The target is a DUF2493 domain-containing protein: MRILITGSRFWSDRAAVETALRYVAAGLVPEAVTVVHGACPYGGADTIAGDIAARWGCAVDEHPADWDMFGKAAGPIRNQEMVDLGADVCLAFPETGSRGTWDCVRRAENAGIPVGVDYTAIPVPTNAVRLARDVATGNLVQIPWTPLQTNHT

The starting nanobody, numbered sequentially along its chain: QVQLVESGGRLVQTGGSLRLSCAASGDTDNIDLMGWFRQAPGKEREFVAAIMLVSDVTYYADSVAGRFTISRDNAKNTVALQMNSLKPEDTAIYYCAAILMTRGSSPQYYWGQGTQVTVSS

Modelled complex:
């Protein structure tokens, strides 16, 4: 499963990011999950999601923008690159003035990637199956996707 | 390995049009983006235009937006740059570039040898 993260460089609510990631990755072994983000050098949602994924033993696929090469087009090019590589779901963490976050959301939607902006109503990932490790063989196997029941009320 | 061959650079008058072409050969199946860069005398190399090969989404530098169009040509892994309303400031060596993105690694850049475009006043 590939989870595309986009969000404000000022995002500080770690619990929101962790809750969204747990919901989408529920029932998957860490080796079956890749968290994809833009490697924002200023921190924010990218850093929080990357730190959580690394702590869980998930793969992290970083795509920094190449400002030296592309100038003003670097952000949009990086966002389209991440979308073109494919993702099963996009999780967005926008704040006021987060034009880069909304640019990535629009590109993900145009590609048919389900987008969760409201973390209480995360959509079903594309190709709604999960990968789990078979304990007896160590091989990855497909299992049905099932959302976890959350008790955050 | 990717090899890039540009063609179409020549002398044109101000207000004229020119079409550049670039063909990629070799290990082309993993090219994510093709584009054009240019270097004018006494200036640093600058981005001109790019096309994403999976989605066909295009990008332009502000200096050429509305005048230049990047597209896929008739052949697989071939891109063209249609340059209209040319100005003396467009005079440069134009380089084709291909970018290969691999999982979690730095992108690989491949460059053509360049083709000279000269716009006379």
């Amino acid at each position: 499963m590939r989870i595309l993260i986009t969000g404000s460089r000022f995002w500080s609510d770690r619990a929101a990011v962790e809750t969204a990631l747990r919901y989408v990755a529920a029932g998957l072994v860490p080796e079956a999950v890749t968290v994809v983000h833009g490697a924002c050098p200023y921190g924010g949602a990218d850093t929080i999601a990357g730190d959580i994924a690394a702590r869980w033993g998930c793969a992290v696929d970083e795509h920094p923008a190449d400002w030296d090469m592309f100038g003003k087009a670097a952000g949009p090019i990086r966002n389209q690159e991440m979308v073109d590589l494919g993702a099963d779901v996009c999780l967005a963490f926008p704040e006021t003035g987060s034009r880069g976050t909304w640019d990535c959301v629009r590109r993900a939607e145009n590609a048919g990637i389900p987008v969760g902006v409201d973390y209480t109503a995360i959509p079903v990932p594309t190709n709604a199956v999960r990968l789990a490790r078979d304990v007896a063989t160590g091989n990855l196997v497909q299992i049905p996707w099932t959302p976890l029941q959350t008790n955050h009320t | 390995q990717v090899q890039l061959v540009e063609s179409g650079g020549r002398l044109v008058q101000t207000g004229g049009s020119l079409r550049l072409s670039c063909a990629a050969s070799g290990d082309t199946d993993n090219i994510d983006l093709m584009g054009w860069f240019r270097q004018a005398p006494g200036k640093e190399r600058e981005f001109v235009a790019a096309i994403m090969l999976v989605s066909d989404v295009t990008y332009y530098a502000d200096s050429v937006a509305g005048r230049f169009t990047i597209s896929r040509d008739n052949a697989k892994n071939t891109v063209a740059l249609q340059m209209n309303s040319l100005k003396p400031e467009d005079t440069a060596i134009y380089y084709c570039a291909a970018i290969l993105m691999t999982r979690g690694s730095s992108p690989q850049y491949y460059w053509g040898q360049g083709t000279q475009v000269t716009v006379s006043s």

All structures and binding outcomes here are computed predictions, and none has been measured in an experiment.

## Variant 1: M101I and Y109K

With the CDR3 mutations M101I and Y109K, the modelled interaction gets stronger. Isoleucine keeps methionine's contact with target E81 and also reaches L85. Lysine, like tyrosine, lies against target M69, but replaces a hydrogen bond to D66 with a salt bridge. Binder I99 now meets M69 too. Both charge pairing and added nonpolar contact may contribute. This variant becomes the template, the design on which further mutations are made.

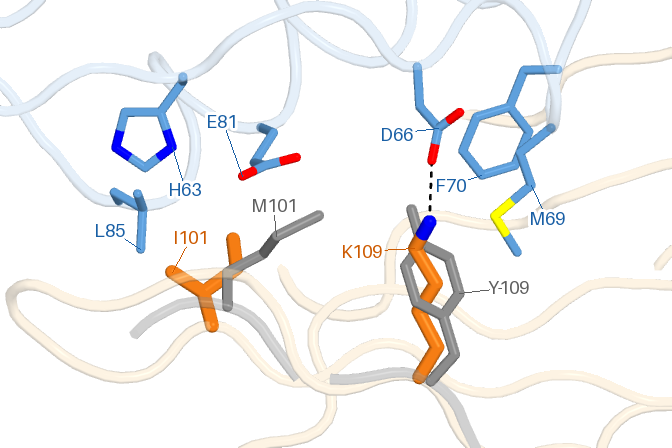
Y109K and M101I beside target D66, M69, E81 and L85, with old side chains gray, new ones orange and target residues blue. Throughout, dashed lines are the polar contacts of just the one model drawn; the description keeps to bonds found in a majority of the models.

## Variant 2: M52V and Y59Q

Combining M52V and Y59Q in CDR2 is predicted to be severely damaging. In the template, M52 rests against target Q80 and E81, while Y59 contacts P76, I77 and R107 and hydrogen-bonds to R107 and the P76 backbone. The variant cannot be placed reliably, so its contacts are unknown. A shorter side chain and the loss of a ring may leave this helical surface poorly covered.

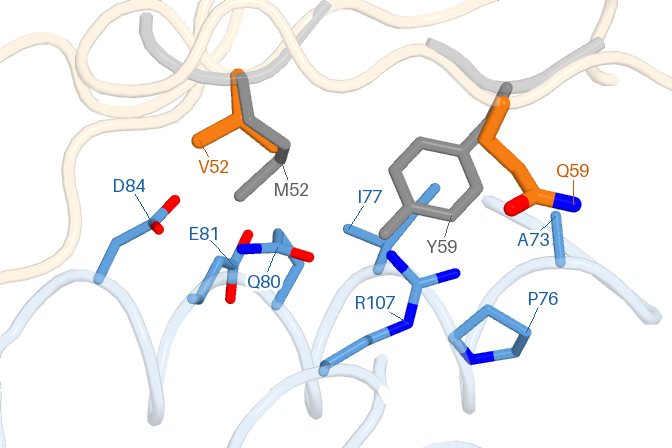
Y59Q and M52V with target P76, I77, Q80, E81 and R107.

## Variant 3: A97E and K109L

The CDR3 pair A97E and K109L makes the modelled interaction much weaker, and no dependable binding geometry emerges. Leucine cannot form the template's salt bridge to target D66. Glutamate adds bulk and charge where alanine only grazes the nonpolar target M69. Either could be responsible.

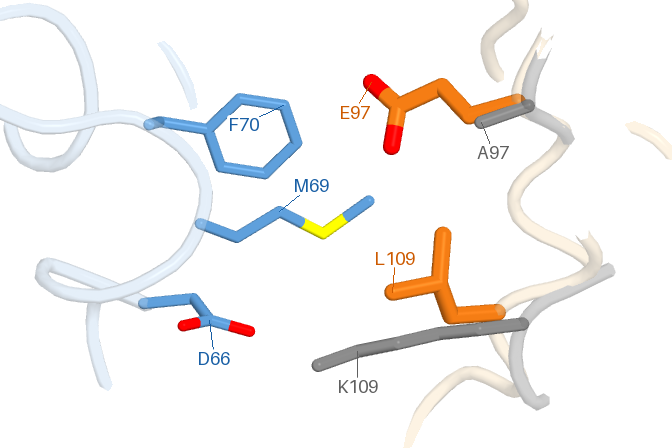
K109L and A97E overlaid on the template's pose, near target D66, M69 and F70.

## Variant 4: L33P, S55G, V57L and K109T

Together, L33P, S55G, V57L and K109T are predicted to be highly damaging. In the template, these positions span all three CDRs and contact target F70, D84, Q80 and D66, respectively. The new complex is too uncertain to interpret, but glycine lacks serine's hydroxyl, threonine lacks lysine's charge, and proline may distort CDR1.

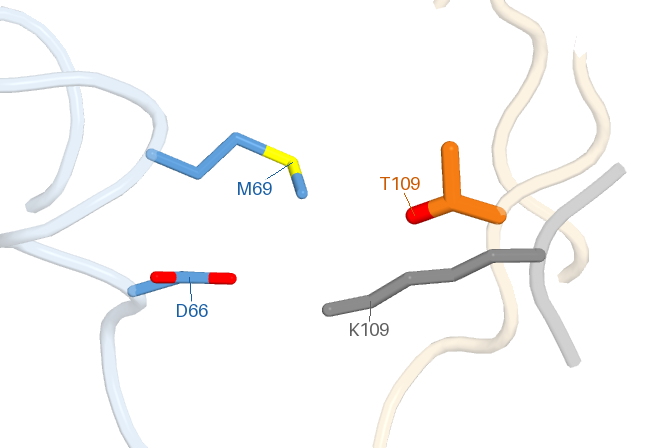
K109T beside target D66 and M69.

## Variant 5: D32M and A50S

The modelled interaction gets far weaker with D32M in CDR1 and A50S in CDR2. Binder D32 only brushes target L85 in the template, and A50 has no consistent partner. The variant has no trustworthy placement, and the old contacts do not explain so large a loss.

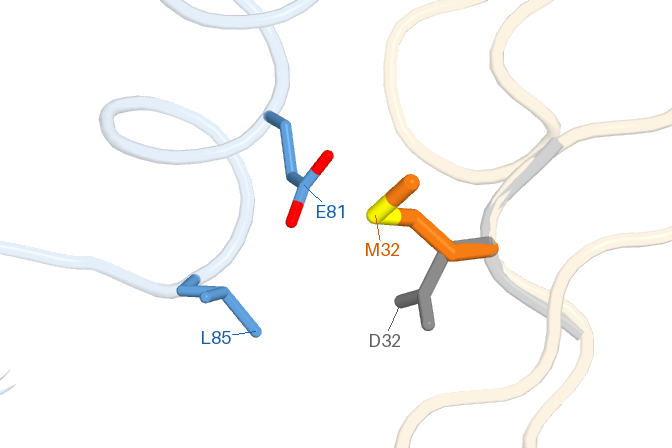
D32M overlaid on the template's pose, near target E81 and L85.

## Variant 6: L33I and S55N

L33I in CDR1 with S55N in CDR2 is predicted to be very damaging. The template's L33 leans on target F70, and S55 hydrogen-bonds to target D84. Isoleucine branches closer to the backbone and asparagine is longer than serine, so either might disturb the fit. Without a reliable model of the complex, this remains conjecture.

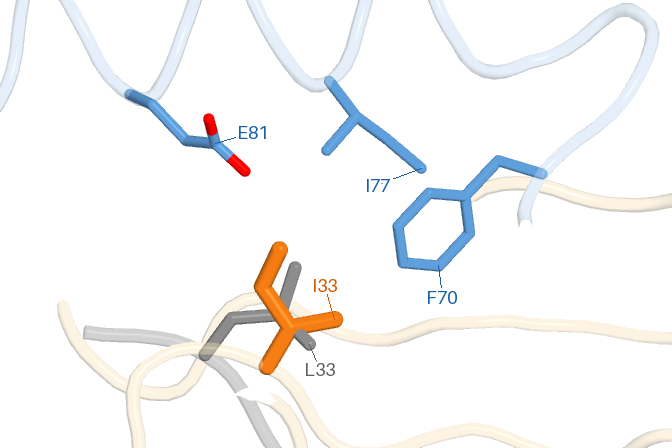
L33I with target F70, I77 and E81.

## Variant 7: L33W, S55Y, V57E and Y59F

Introducing L33W in CDR1 and S55Y, V57E and Y59F in CDR2 greatly weakens the modelled interaction, leaving the nanobody's position unresolved. Large rings may crowd target F70 and D84, and glutamate brings charge to a nonpolar contact with target Q80. Phenylalanine keeps the ring of binder Y59 but lacks its hydrogen-bonding hydroxyl.

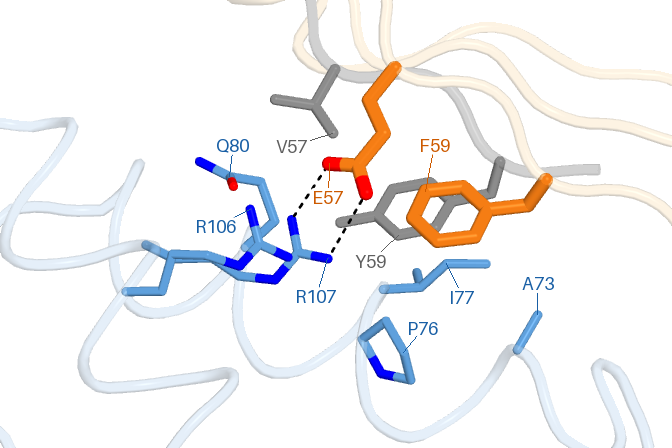
Y59F and V57E near target P76, I77, Q80 and R107.

## Variant 8: L33I and G104F

Pairing L33I in CDR1 with G104F in CDR3 is predicted to be advantageous. The template's G104 makes no lasting contact, whereas phenylalanine lies across the target's strand residues T34, A59, V60 and D61, and its backbone hydrogen-bonds to D61. Binder I33 gives up target F70 and only skims I77, so the newly covered surface is the likelier source of the gain. L33I, also present in variant 6, is evidently acceptable in this setting. Both mutations enter the template.

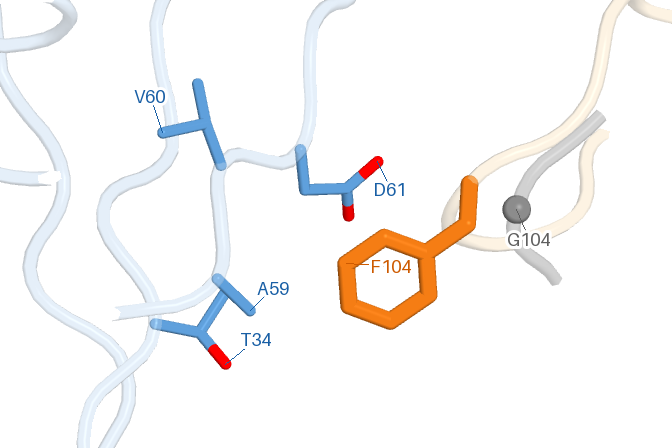
G104F with target T34, A59, V60 and D61.

## Variant 9: V57P, I101V, R103I and K109Y

A much weaker modelled interaction follows from V57P in CDR2 with I101V, R103I and K109Y in CDR3. Proline preserves contact with target Q80, but the smaller V101 no longer reaches L85. I103 escapes arginine's like-charge approach to target R2, yet loses the hydrogen bond to the L85 backbone. Y109 trades the D66 salt bridge for a hydrogen bond. Binder Y59 also loses its bond to target P76, and I99 its contact with M69. These losses plausibly add up.

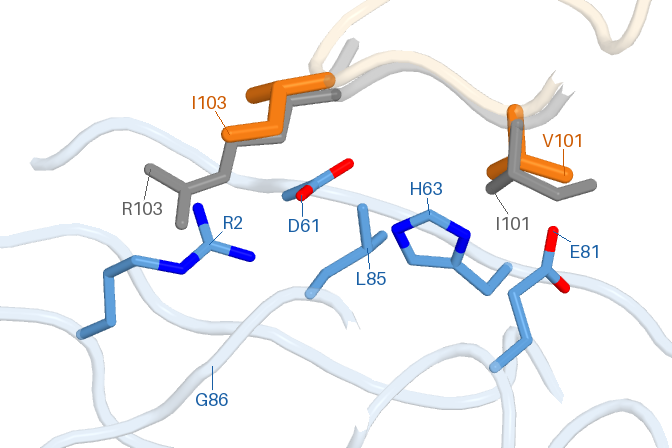
R103I and I101V near target R2, D61, E81 and L85.

## Variant 10: T28V and N30R

T28V and N30R are predicted to be tolerated, with essentially no change. Neither CDR1 position engages the target steadily before or after mutation, which fits the result. The template stays as it is.

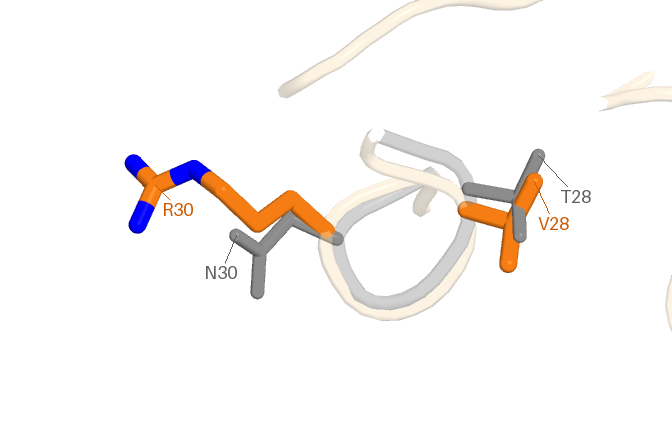
T28V and N30R, with no target residue close enough to show.

## Variant 11: M52N and R103T

With M52N in CDR2 and R103T in CDR3, the modelled interaction gets far weaker. N52 exchanges methionine's contacts with target Q80 and E81 for a hydrogen bond to D84, while binder S55 loses its own bond to D84 and Y59 its bond to P76. T103 touches target D61 but gives up R2 and the L85 backbone. The new polar contact seems a poor return for what is lost.

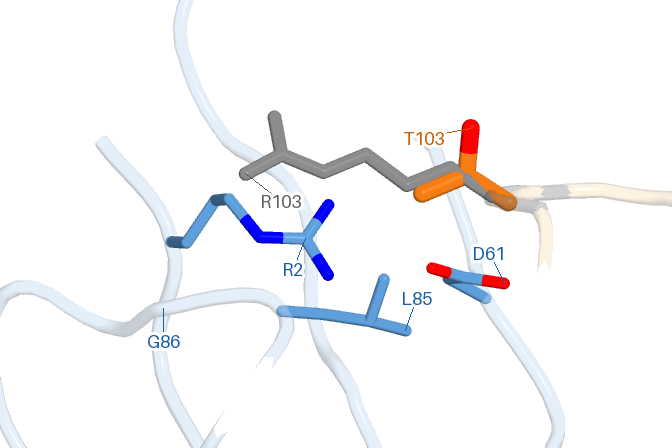
R103T with target R2, D61, L85 and G86.

## Variant 12: I99E and I101Y

The CDR3 mutations I99E and I101Y are predicted to be strongly damaging. Binder I99 sits against the nonpolar target residues M69 and F70. Glutamate abandons both and puts its negative charge near target E81. Y101 retains E81 and meets target H63 in place of L85. Lost hydrophobic contact and repulsion at position 99 are a plausible cause, although the tyrosine may contribute.

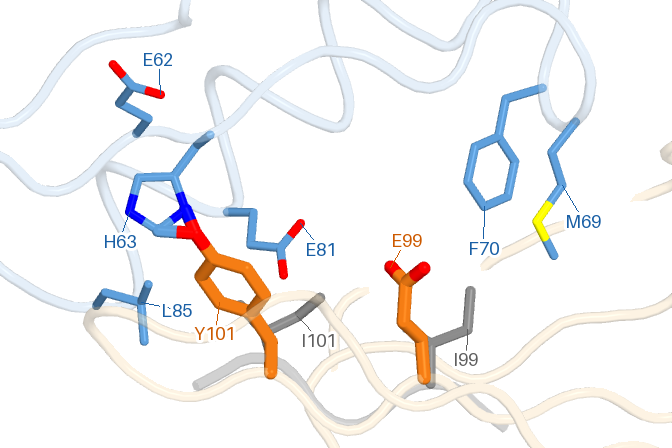
I101Y and I99E among target H63, M69, F70, E81 and L85.

## Variant 13: V54K, V57P, T102E and S105G

V54K and V57P in CDR2, together with T102E and S105G in CDR3, strengthen the modelled interaction. K54 loses valine's contact with target D84, P57 stays against Q80, E102 only grazes H63 and L85, and position 105 remains without a steady partner. Binder I33 gains contact with target E81, while Y59 loses its hydrogen bond to P76. These contacts do not readily explain the gain, though proline and glycine may alter the loops' preferred shapes. All four mutations pass into the template.

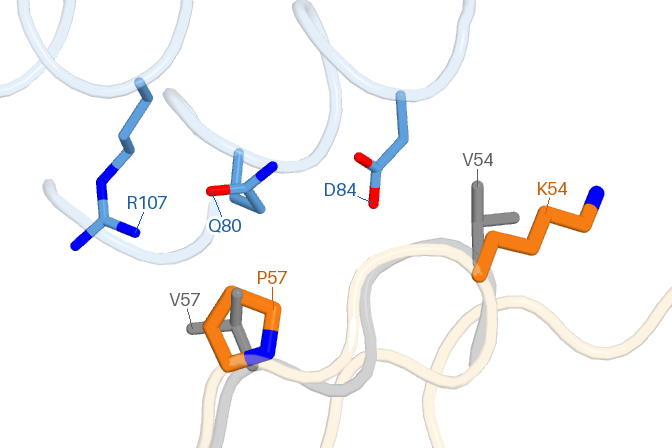
V57P and V54K near target Q80, D84 and R107.

## Variant 14: M52H and R103Y

The modelled interaction is about the same with M52H in CDR2 and R103Y in CDR3. Histidine keeps target Q80 and E81, adds I77, and hydrogen-bonds to D84 and the I77 backbone. Tyrosine removes the like-charge pairing with target R2 while preserving contact with R2 and L85, including the backbone hydrogen bond. Binder I33 loses target E81. Unlike the replacements in variant 11, these retain the original partners, which may be why they are tolerated. The template is unchanged.

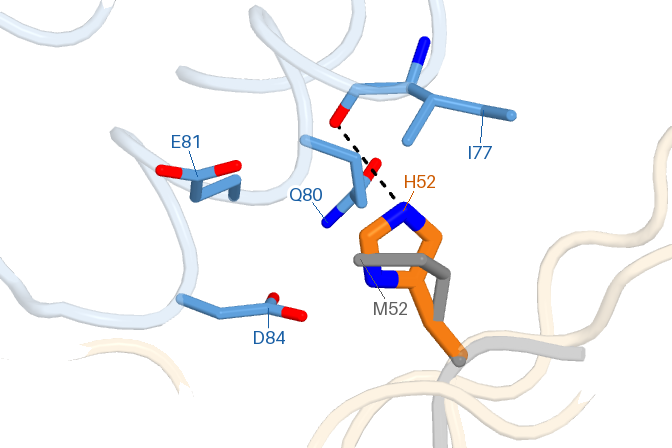
M52H with target I77, Q80, E81 and D84.

## Variant 15: T28V and D32S

T28V with D32S, both in CDR1, is predicted to be advantageous. Neither position has a steady target contact before or after. Elsewhere, binder K54 now rests against target D84 and hydrogen-bonds to its backbone, while I33 loses E81. The benefit appears indirect and cannot be assigned to either mutation alone. Both are carried forward.

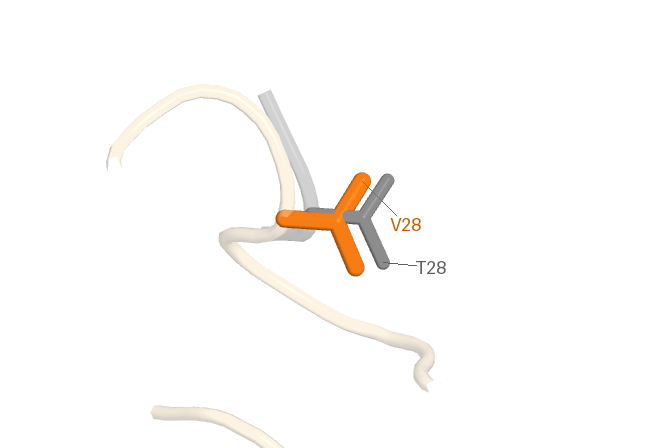
T28V, with no target residue near enough to draw.

## What the predictions favor

Variant 15 is the best design overall, with a far stronger modelled interaction than the starting nanobody. It carries T28V, D32S, L33I, V54K, V57P, M101I, T102E, G104F, S105G and Y109K.

Its sequence: QVQLVESGGRLVQTGGSLRLSCAASGDVDNISIMGWFRQAPGKEREFVAAIMLKSDPTYYADSVAGRFTISRDNAKNTVALQMNSLKPEDTAIYYCAAILIERFGSPQKYWGQGTQVTVSS

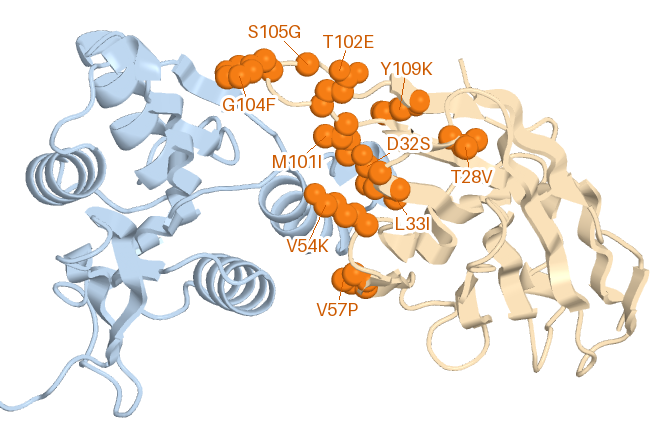
The final complex, with the target pale blue, the binder pale orange and side chains that differ from the start as orange spheres.

Because every variant combines mutations, preferences at single positions are inferences. The predictions favor hydrophobic cover for target M69 and F70, supplied by binder I99 and framework residues F37, F47 and W111. Complementary charges flank this patch, with binder K109 facing target D66 and binder D62 facing target K72.

Along the target's helices, they favor tyrosine at binder position 59, a small hydrogen-bond donor at 55, and methionine or histidine at 52 to span target Q80 and E81. In CDR3, they favor isoleucine at 101, an aromatic ring at 104 over the target's strands, and arginine or tyrosine at 103, either of which keeps the hydrogen bond to the target's L85 backbone.

The predictions argue against combinations that put acidic residues near target M69 and F70, shorten binder positions 52 or 103, replace S55 or Y59, or remove the positive charge at 109.